A minibinder against a Marinitoga pyridoxamine 5'-phosphate oxidase N-terminal domain-containing protein

Target sequence: MDKKEVMKKLGKFLAETKTGVLGWVNKDGYPELRWMSPCLMPYNTDCTYAITLEDFPKVNDLKNNGKVQWLIQNKSLTEVINIYGKINIIEDALFKSEVLENLSSNLVAIWKLEDDAEFVVLETIIEEIVYYDTMKGIKERINFREE

Starting binder sequence: SDKLSKKQVRKIIKKAIKKARKDGENDAYTVMHYAVQMFNEAAKNNDDDDDDDALTLQELILILHAIL

Here is the predicted structure of the unmutated complex.
């Protein structure tokens, strides 16, 4: 399985379940976990994208330590994607609007461009994906790091 | 009704975020709790007419996970 194939599966899981778990390290060195709703751009970036409010505590945690994991599963919990990566925090207004357009249609329908100032983008630069299929006994490690 | 218009939901989200900031409880689950309370209160008084723009509580919860 190559990068392109695993990114297609990731997109399928996000379309089905809408959510994933973000794990990061807080300022005290403890792991934190949060349900979030990441998305993919319609063009290949080898990244995931999420938004959060600029003043939420996780934003400062991520500024201190951007190393993260995402856990994303299919509905039946038989397939799992673990994403190892590093978050960049993006405040650019045009890019925030672009990410918003790729989130859920309900969010797009109710969120106005003037609201963009309230949030930041969490861009996860993917370093490695581990894919597992329990039913088929498949385990794949896909390296995204440049050599 | 179990649904609110998209306009009502937007107002609830903005009010819940503002309330959490004002109360010094600036975290996702506090915002979600306030939003759920406001949704349930508004839904008690809502008309039973279906609207293509209407959203359920579960749809509100998914939106909140997307932005918080």

All structures and binding outcomes described here were computed rather than measured.

The first design made the binder replacements K6->R, R21->Q, Y29->F and A66->T, and predicted binding went down. No reliable model of the complex emerged. In the parent sequence, R21 had formed salt bridges with target D55 and E118, which neutral glutamine could not reproduce, although any of the replacements might have contributed.

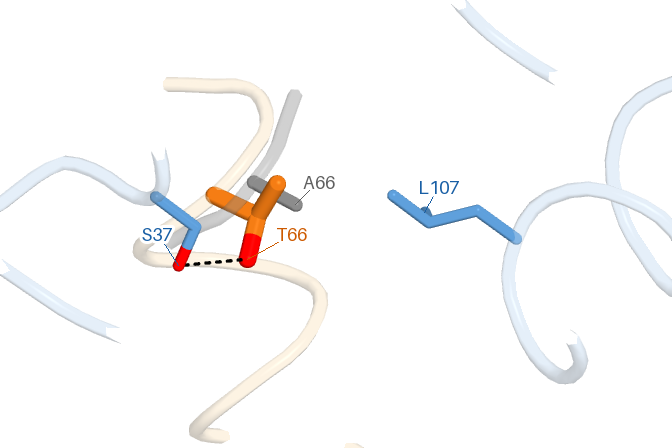
Binder A66->T near target S37 and L107, with the old side chain gray, the new one orange and target residues blue. Only one of the repeated predictions is pictured each time, with dashes for its possible hydrogen bonds; only those that persist from model to model count as bonds in the text.

All told, a design with K6->F, R21->Y, I63->Y and I67->Y was predicted to bind more weakly. Its placement was uncertain. Binder I63 had rested on target N106, L107 and I110, and binder I67 on target I51, L107 and W111. Tyrosines may have been too bulky for this mostly nonpolar surface, and the charge at binder position 21 was again gone.

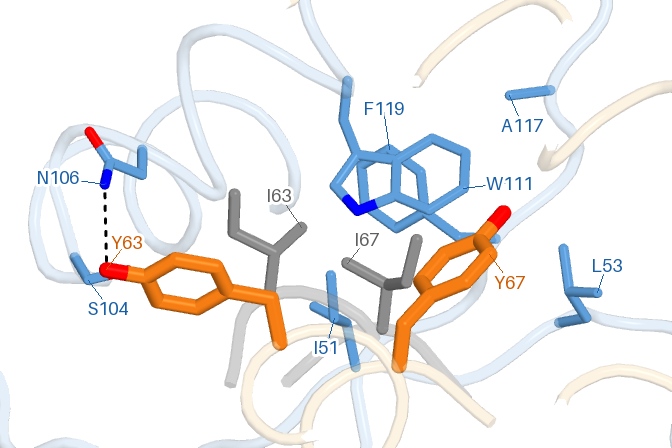
Binder I67->Y and I63->Y among target I51, N106, W111 and F119.

The pair K6->P and Y29->D came out ahead of the parent sequence in predicted binding. Binder Y29 had merely leaned on target R34, whereas aspartate formed a salt bridge with it, a plausible source of the gain. Proline, near the start of the first helix where it is easily tolerated, only grazed target A109 and I110. Binder A28 and V31 also reached target F56, while binder I67 left target W111. This design became the parent sequence.

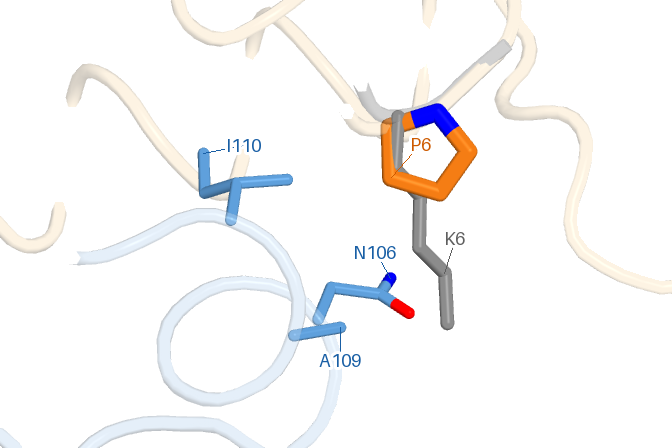
Binder K6->P beside target N106, A109 and I110.

Together, K14->L, N26->Y, E59->D and I63->A were predicted to favor complex formation. Leucine 14 gave up a salt bridge with target D115 to lie against target W111, which binder R10 and I13 now touched as well. Tyrosine 26, in a loop, kept the hydrogen bond to target D55 and extended the packing from target F56 to D55 and P57. Binder D59 hydrogen-bonded to target N106, and A63 largely withdrew from the surface. Added nonpolar contact probably outweighed the losses, and all four replacements were carried forward.

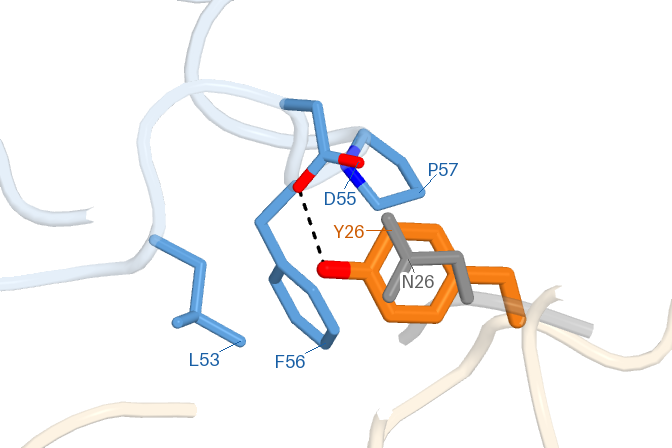
Binder N26->Y against target D55, F56 and P57.

Swapping in R10->K, A66->L, I67->H and L68->K left a much weaker predicted binder. The model found no dependable arrangement. Binder R10 had hydrogen-bonded to the backbone of target I110, while binder I67 had lain on target I51 and F119, and binder L68 on target F56. Polar side chains at the last two positions probably suited these nonpolar partners poorly.

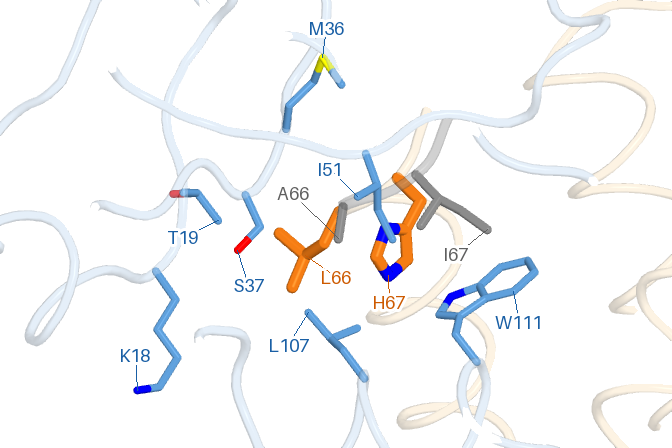
Binder I67->H and A66->L among target M36, S37, I51 and L107.

The combination of P6->W, R10->W, I17->Y and D27->L appeared in the computation to hurt binding greatly. With no trustworthy complex, the cause remained open. Large rings may have crowded the first helix where binder P6, R10 and I17 had met target A109, I110, W111 and L53.

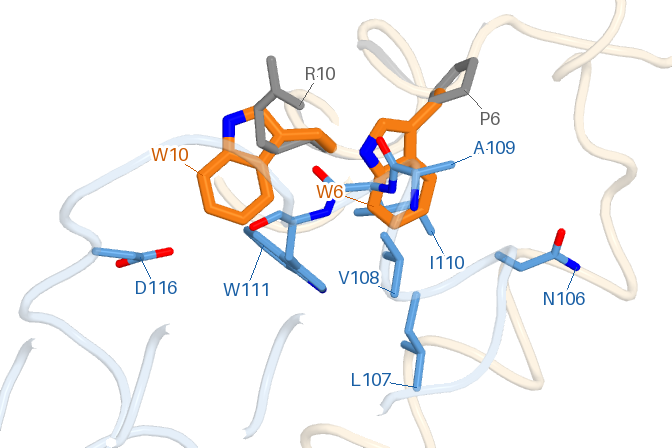
Binder R10->W and P6->W near target A109, I110 and W111, with the variant laid onto the earlier design's pose.

With L14->M and I67->K, predicted binding fell sharply. Methionine 14 lost leucine's contact with target W111 and only brushed target D115. Lysine 67 kept a hydrogen bond from its backbone to target T52, added one to target L53 and reached target W111, but abandoned target I51 and F119. These gains apparently did not compensate for lost packing and a charge in nonpolar surroundings.

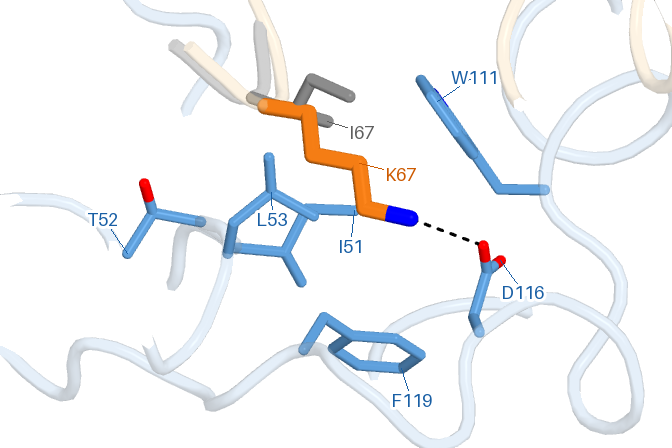
Binder I67->K near target I51, T52, L53 and W111.

Overall, the design carrying V9->W, H65->L, A66->Y and L68->Y was expected to bind far more weakly. It could not be placed with any certainty. Binder V9, A66 and L68 had touched target I110, L107 and F56, respectively, and their aromatic replacements may not have fitted. Binder H65, which had lain against target W35, was lost as well.

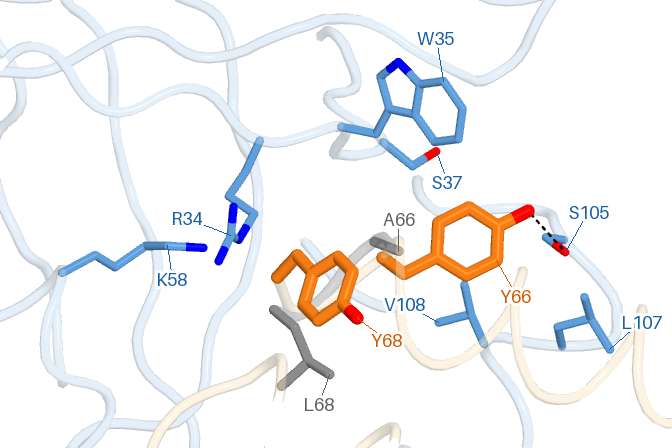
Binder A66->Y and L68->Y near target W35, S37, K58 and L107.

A design with L14->F, Y26->H, D29->N and L55->K was predicted to fall well behind the parent sequence. Phenylalanine 14 still reached target W111, but the other three positions loosened. Histidine 26 lost the hydrogen bond to target D55, neutral asparagine 29 lost the salt bridge to target R34, and lysine 55 gave up leucine's packing on target N106 and I110.

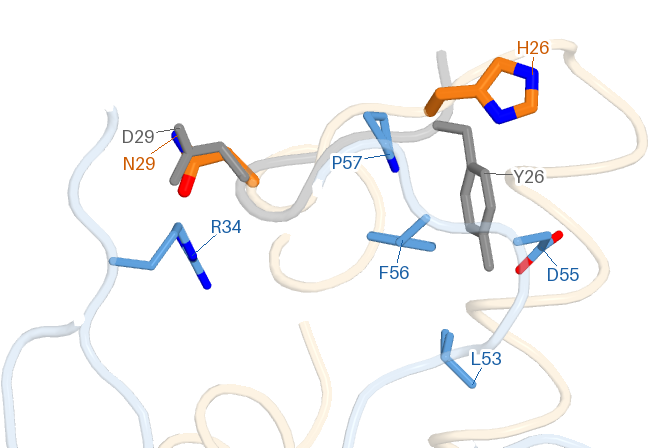
Binder Y26->H and D29->N near target R34, D55, F56 and P57.

In the model, K7->R, I17->A, R21->K and D52->P jointly favored complex formation. Lysine 21 retained the salt bridge to target D55 but not to E118, alanine 17 drew back from target L53, and binder positions 7 and 52 made no lasting contact. The direct contacts thus did not explain the gain. The binder's C-terminal end may have settled better, since its A66 formed a backbone hydrogen bond with target S37, its I67 reached target L107 and its L68 reached target L53. This design became the parent sequence.

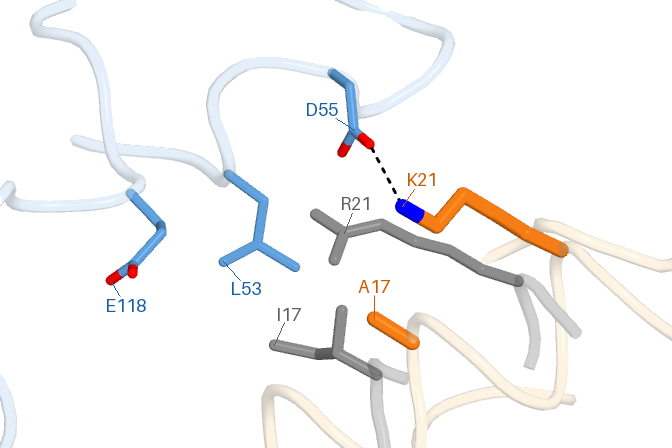
Binder R21->K and I17->A near target L53, D55 and E118.

Introducing P6->M, Y26->V, D29->N and L55->V gave a much poorer predicted binder. Valine 26 lacked tyrosine's hydrogen bond to target D55 and its reach to target P57, and asparagine 29 again barely met target R34. Binder residues 6, 9 and 55 all shifted onto target L107, and the backbone bond to target S37 disappeared, suggesting that the binder had slipped.

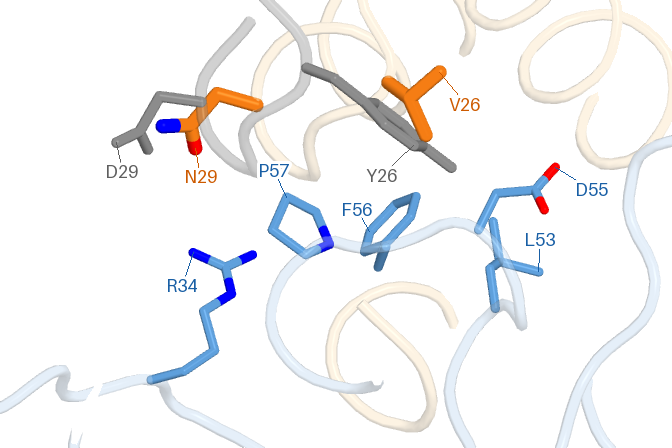
Binder Y26->V and D29->N near target R34, D55, F56 and P57.

The replacements P6->L, R10->Y, Y26->F and I67->K seemed, by prediction, to do considerable harm. No credible complex was obtained. They removed the arginine that had lain across target I110 and W111 and the hydroxyl group beside target D55, and put a charge where isoleucine had met target I51, L107 and W111.

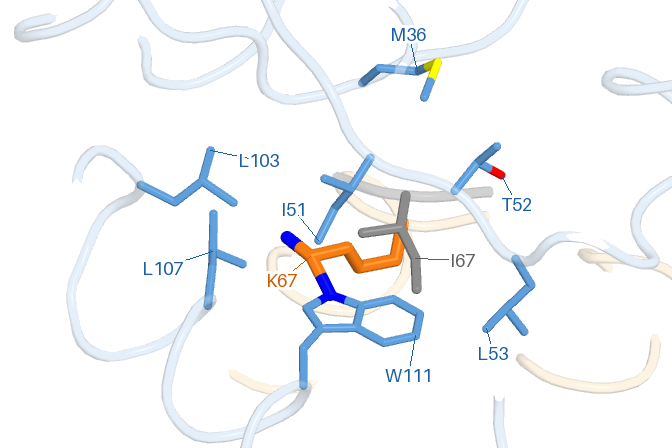
Binder I67->K among target I51, L107 and W111.

For I13->P, Y26->F, A66->L and I67->L, computed binding dropped steeply. Phenylalanine 26 packed on target L53, D55 and F56 but made no hydrogen bond. Leucine 66 touched target T19, M36 and S37 yet lost the backbone bond to S37, and leucine 67 lost target L107 and W111. Proline 13 still touched target W111, although it may have strained the first helix.

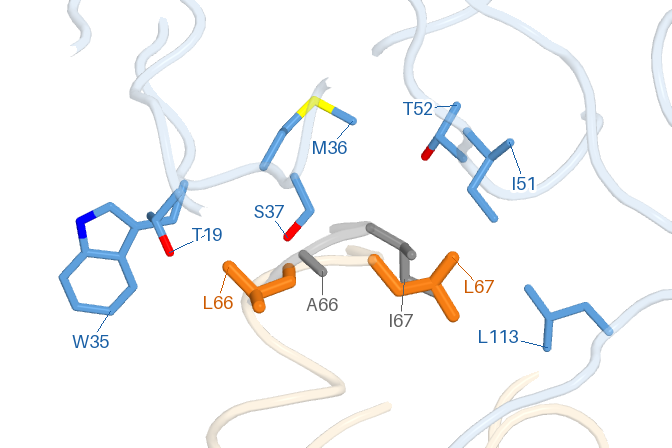
Binder I67->L and A66->L near target T19, M36, S37 and I51.

On balance, the P6->L and A66->P design was predicted to bind much more weakly. Leucine 6 lay on target A109 as proline had. Proline 66 touched target M36 and S37, but the backbone hydrogen bond to S37 vanished, plausibly because proline has no amide hydrogen. Binder L55 also left target N106, and binder L68 left target L53.

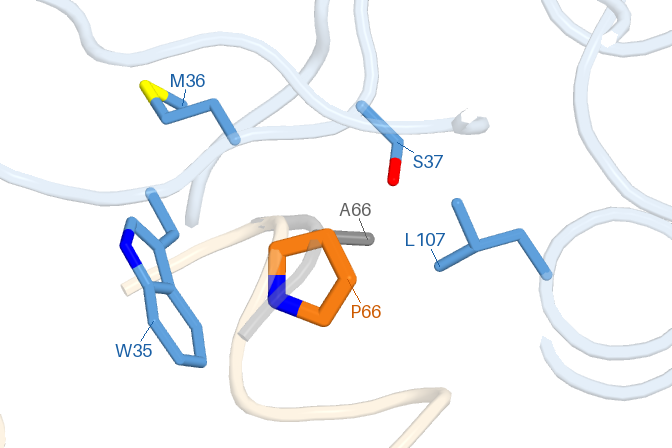
Binder A66->P beside target W35, M36 and S37.

The design combining L14->Y, D27->I, A63->D and I67->H ranked far behind the parent sequence in predicted binding. Yet tyrosine 14 added a hydrogen bond to the backbone of target E118, and aspartate 63 one to target W111, while isoleucine 27 stayed peripheral. Histidine 67 lost target L107, and binder R10 lost target W111. Burying aspartate and histidine on a nonpolar surface may have cost more than the new bonds returned.

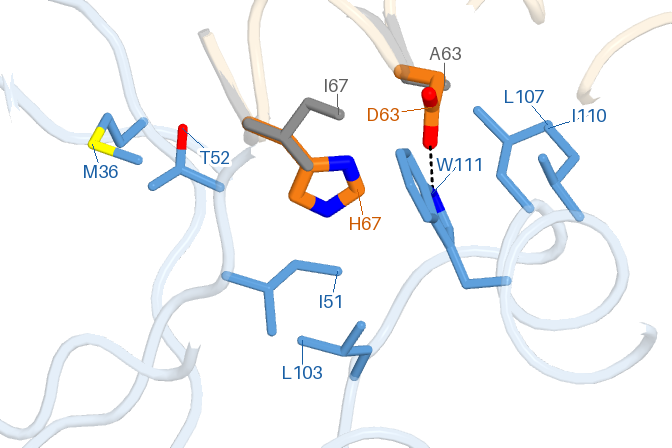
Binder I67->H and A63->D among target I51, L107, I110 and W111.

Y26->D with D27->E was predicted to disfavor complex formation. Aspartate 26 kept only the contact with target P57, losing target D55 and F56, and binder K21 exchanged its salt bridge to target D55 for a backbone hydrogen bond. Glutamate 27 remained marginal. Loss of the ring and an added negative charge near target D55 were the likely causes.

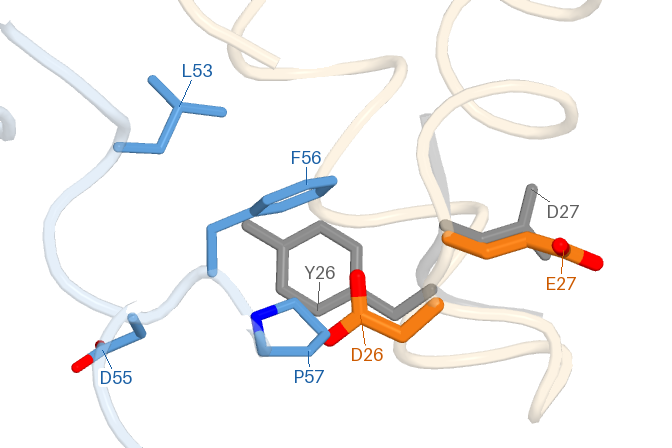
Binder Y26->D and D27->E near target D55, F56 and P57.

Putting in V9->Y and K21->R produced a far weaker binder in the computation. Tyrosine 9 still lay on target I110, and arginine 21 still paired with target D55, so the local contacts offered little explanation. Elsewhere, binder I13 and I67 both lost target W111, and binder L55 lost target N106, perhaps because the larger side chains displaced the binder.

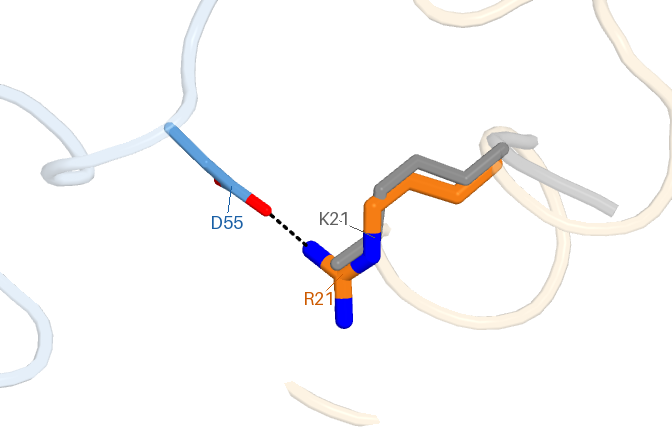
Binder K21->R beside target D55.

The set P6->K, K21->R, Y26->D and A63->L appeared very damaging to predicted binding. Lysine 6 and arginine 21 kept their target partners, A109 and D55, but aspartate 26 again touched only target P57. Leucine 63 spread over target N106, L107 and I110, while binder V9, L55 and I67 lost target I110, N106 and W111, respectively. The larger residue may have displaced its neighbors.

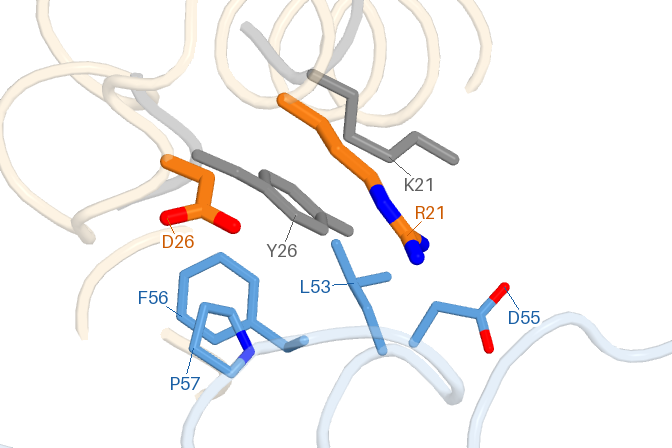
Binder Y26->D and K21->R near target L53, D55, F56 and P57.

With R10->W, K21->H, Y26->L and D27->Q, predicted binding went down markedly. The complex could not be modelled reliably. Both binder partners of target D55, lysine 21 and tyrosine 26, had been replaced, along with the arginine on target I110 and W111, so no single cause could be assigned.

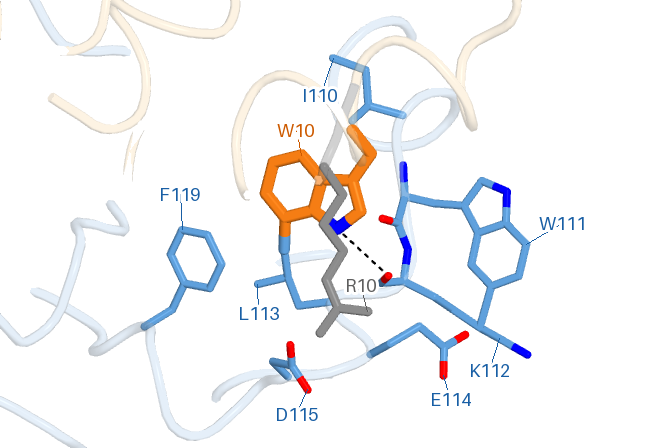
Binder R10->W near target I110, W111 and E114.

The best design overall was the tenth, which had a confidently modelled interface and far better predicted binding than the start. It carried K6->P, K7->R, K14->L, I17->A, R21->K, N26->Y, Y29->D, D52->P, E59->D and I63->A.

Final binder sequence: SDKLSPRQVRKIILKAAKKAKKDGEYDADTVMHYAVQMFNEAAKNNDDDDDPDALTLQDLILALHAIL

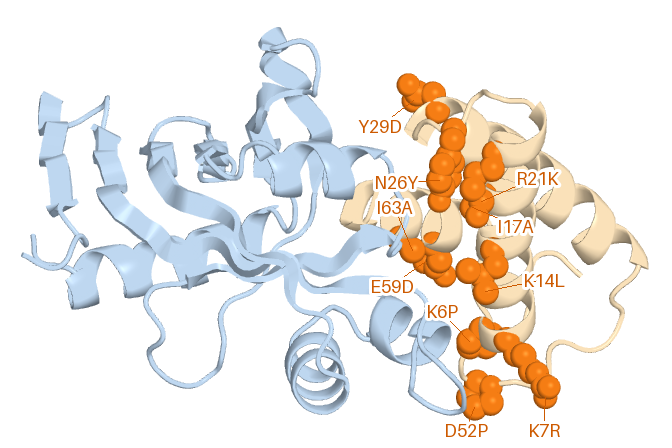
The whole final complex, with the target pale blue, the binder pale orange and side chains that differ from the start as orange spheres.

Because replacements always came in groups, the preferences at individual positions remained inferences. The predictions favored covering target A109, I110 and W111 with binder P6, V9, R10, I13, L14 and L55, mostly nonpolar side chains of moderate size. At the binder's C-terminal end, they favored H65 against target W35, a small alanine at 66 bonded through its backbone to target S37, isoleucine at 67 among target I51, L107 and W111, and leucine at 68 on target L53 and F56. The backbones of those last two residues also bonded to target T52 and K58.

Around this nonpolar core, the predictions favored complementary polar groups: aspartate at binder 29 for target R34, lysine at binder 21 for target D55, and tyrosine at binder 26, which both hydrogen-bonded to target D55 and covered target F56 and P57. They disfavored designs that removed these pairings, replaced R10, put rings at 9 or 10, enlarged A63 or A66, or placed polar or charged side chains at 67.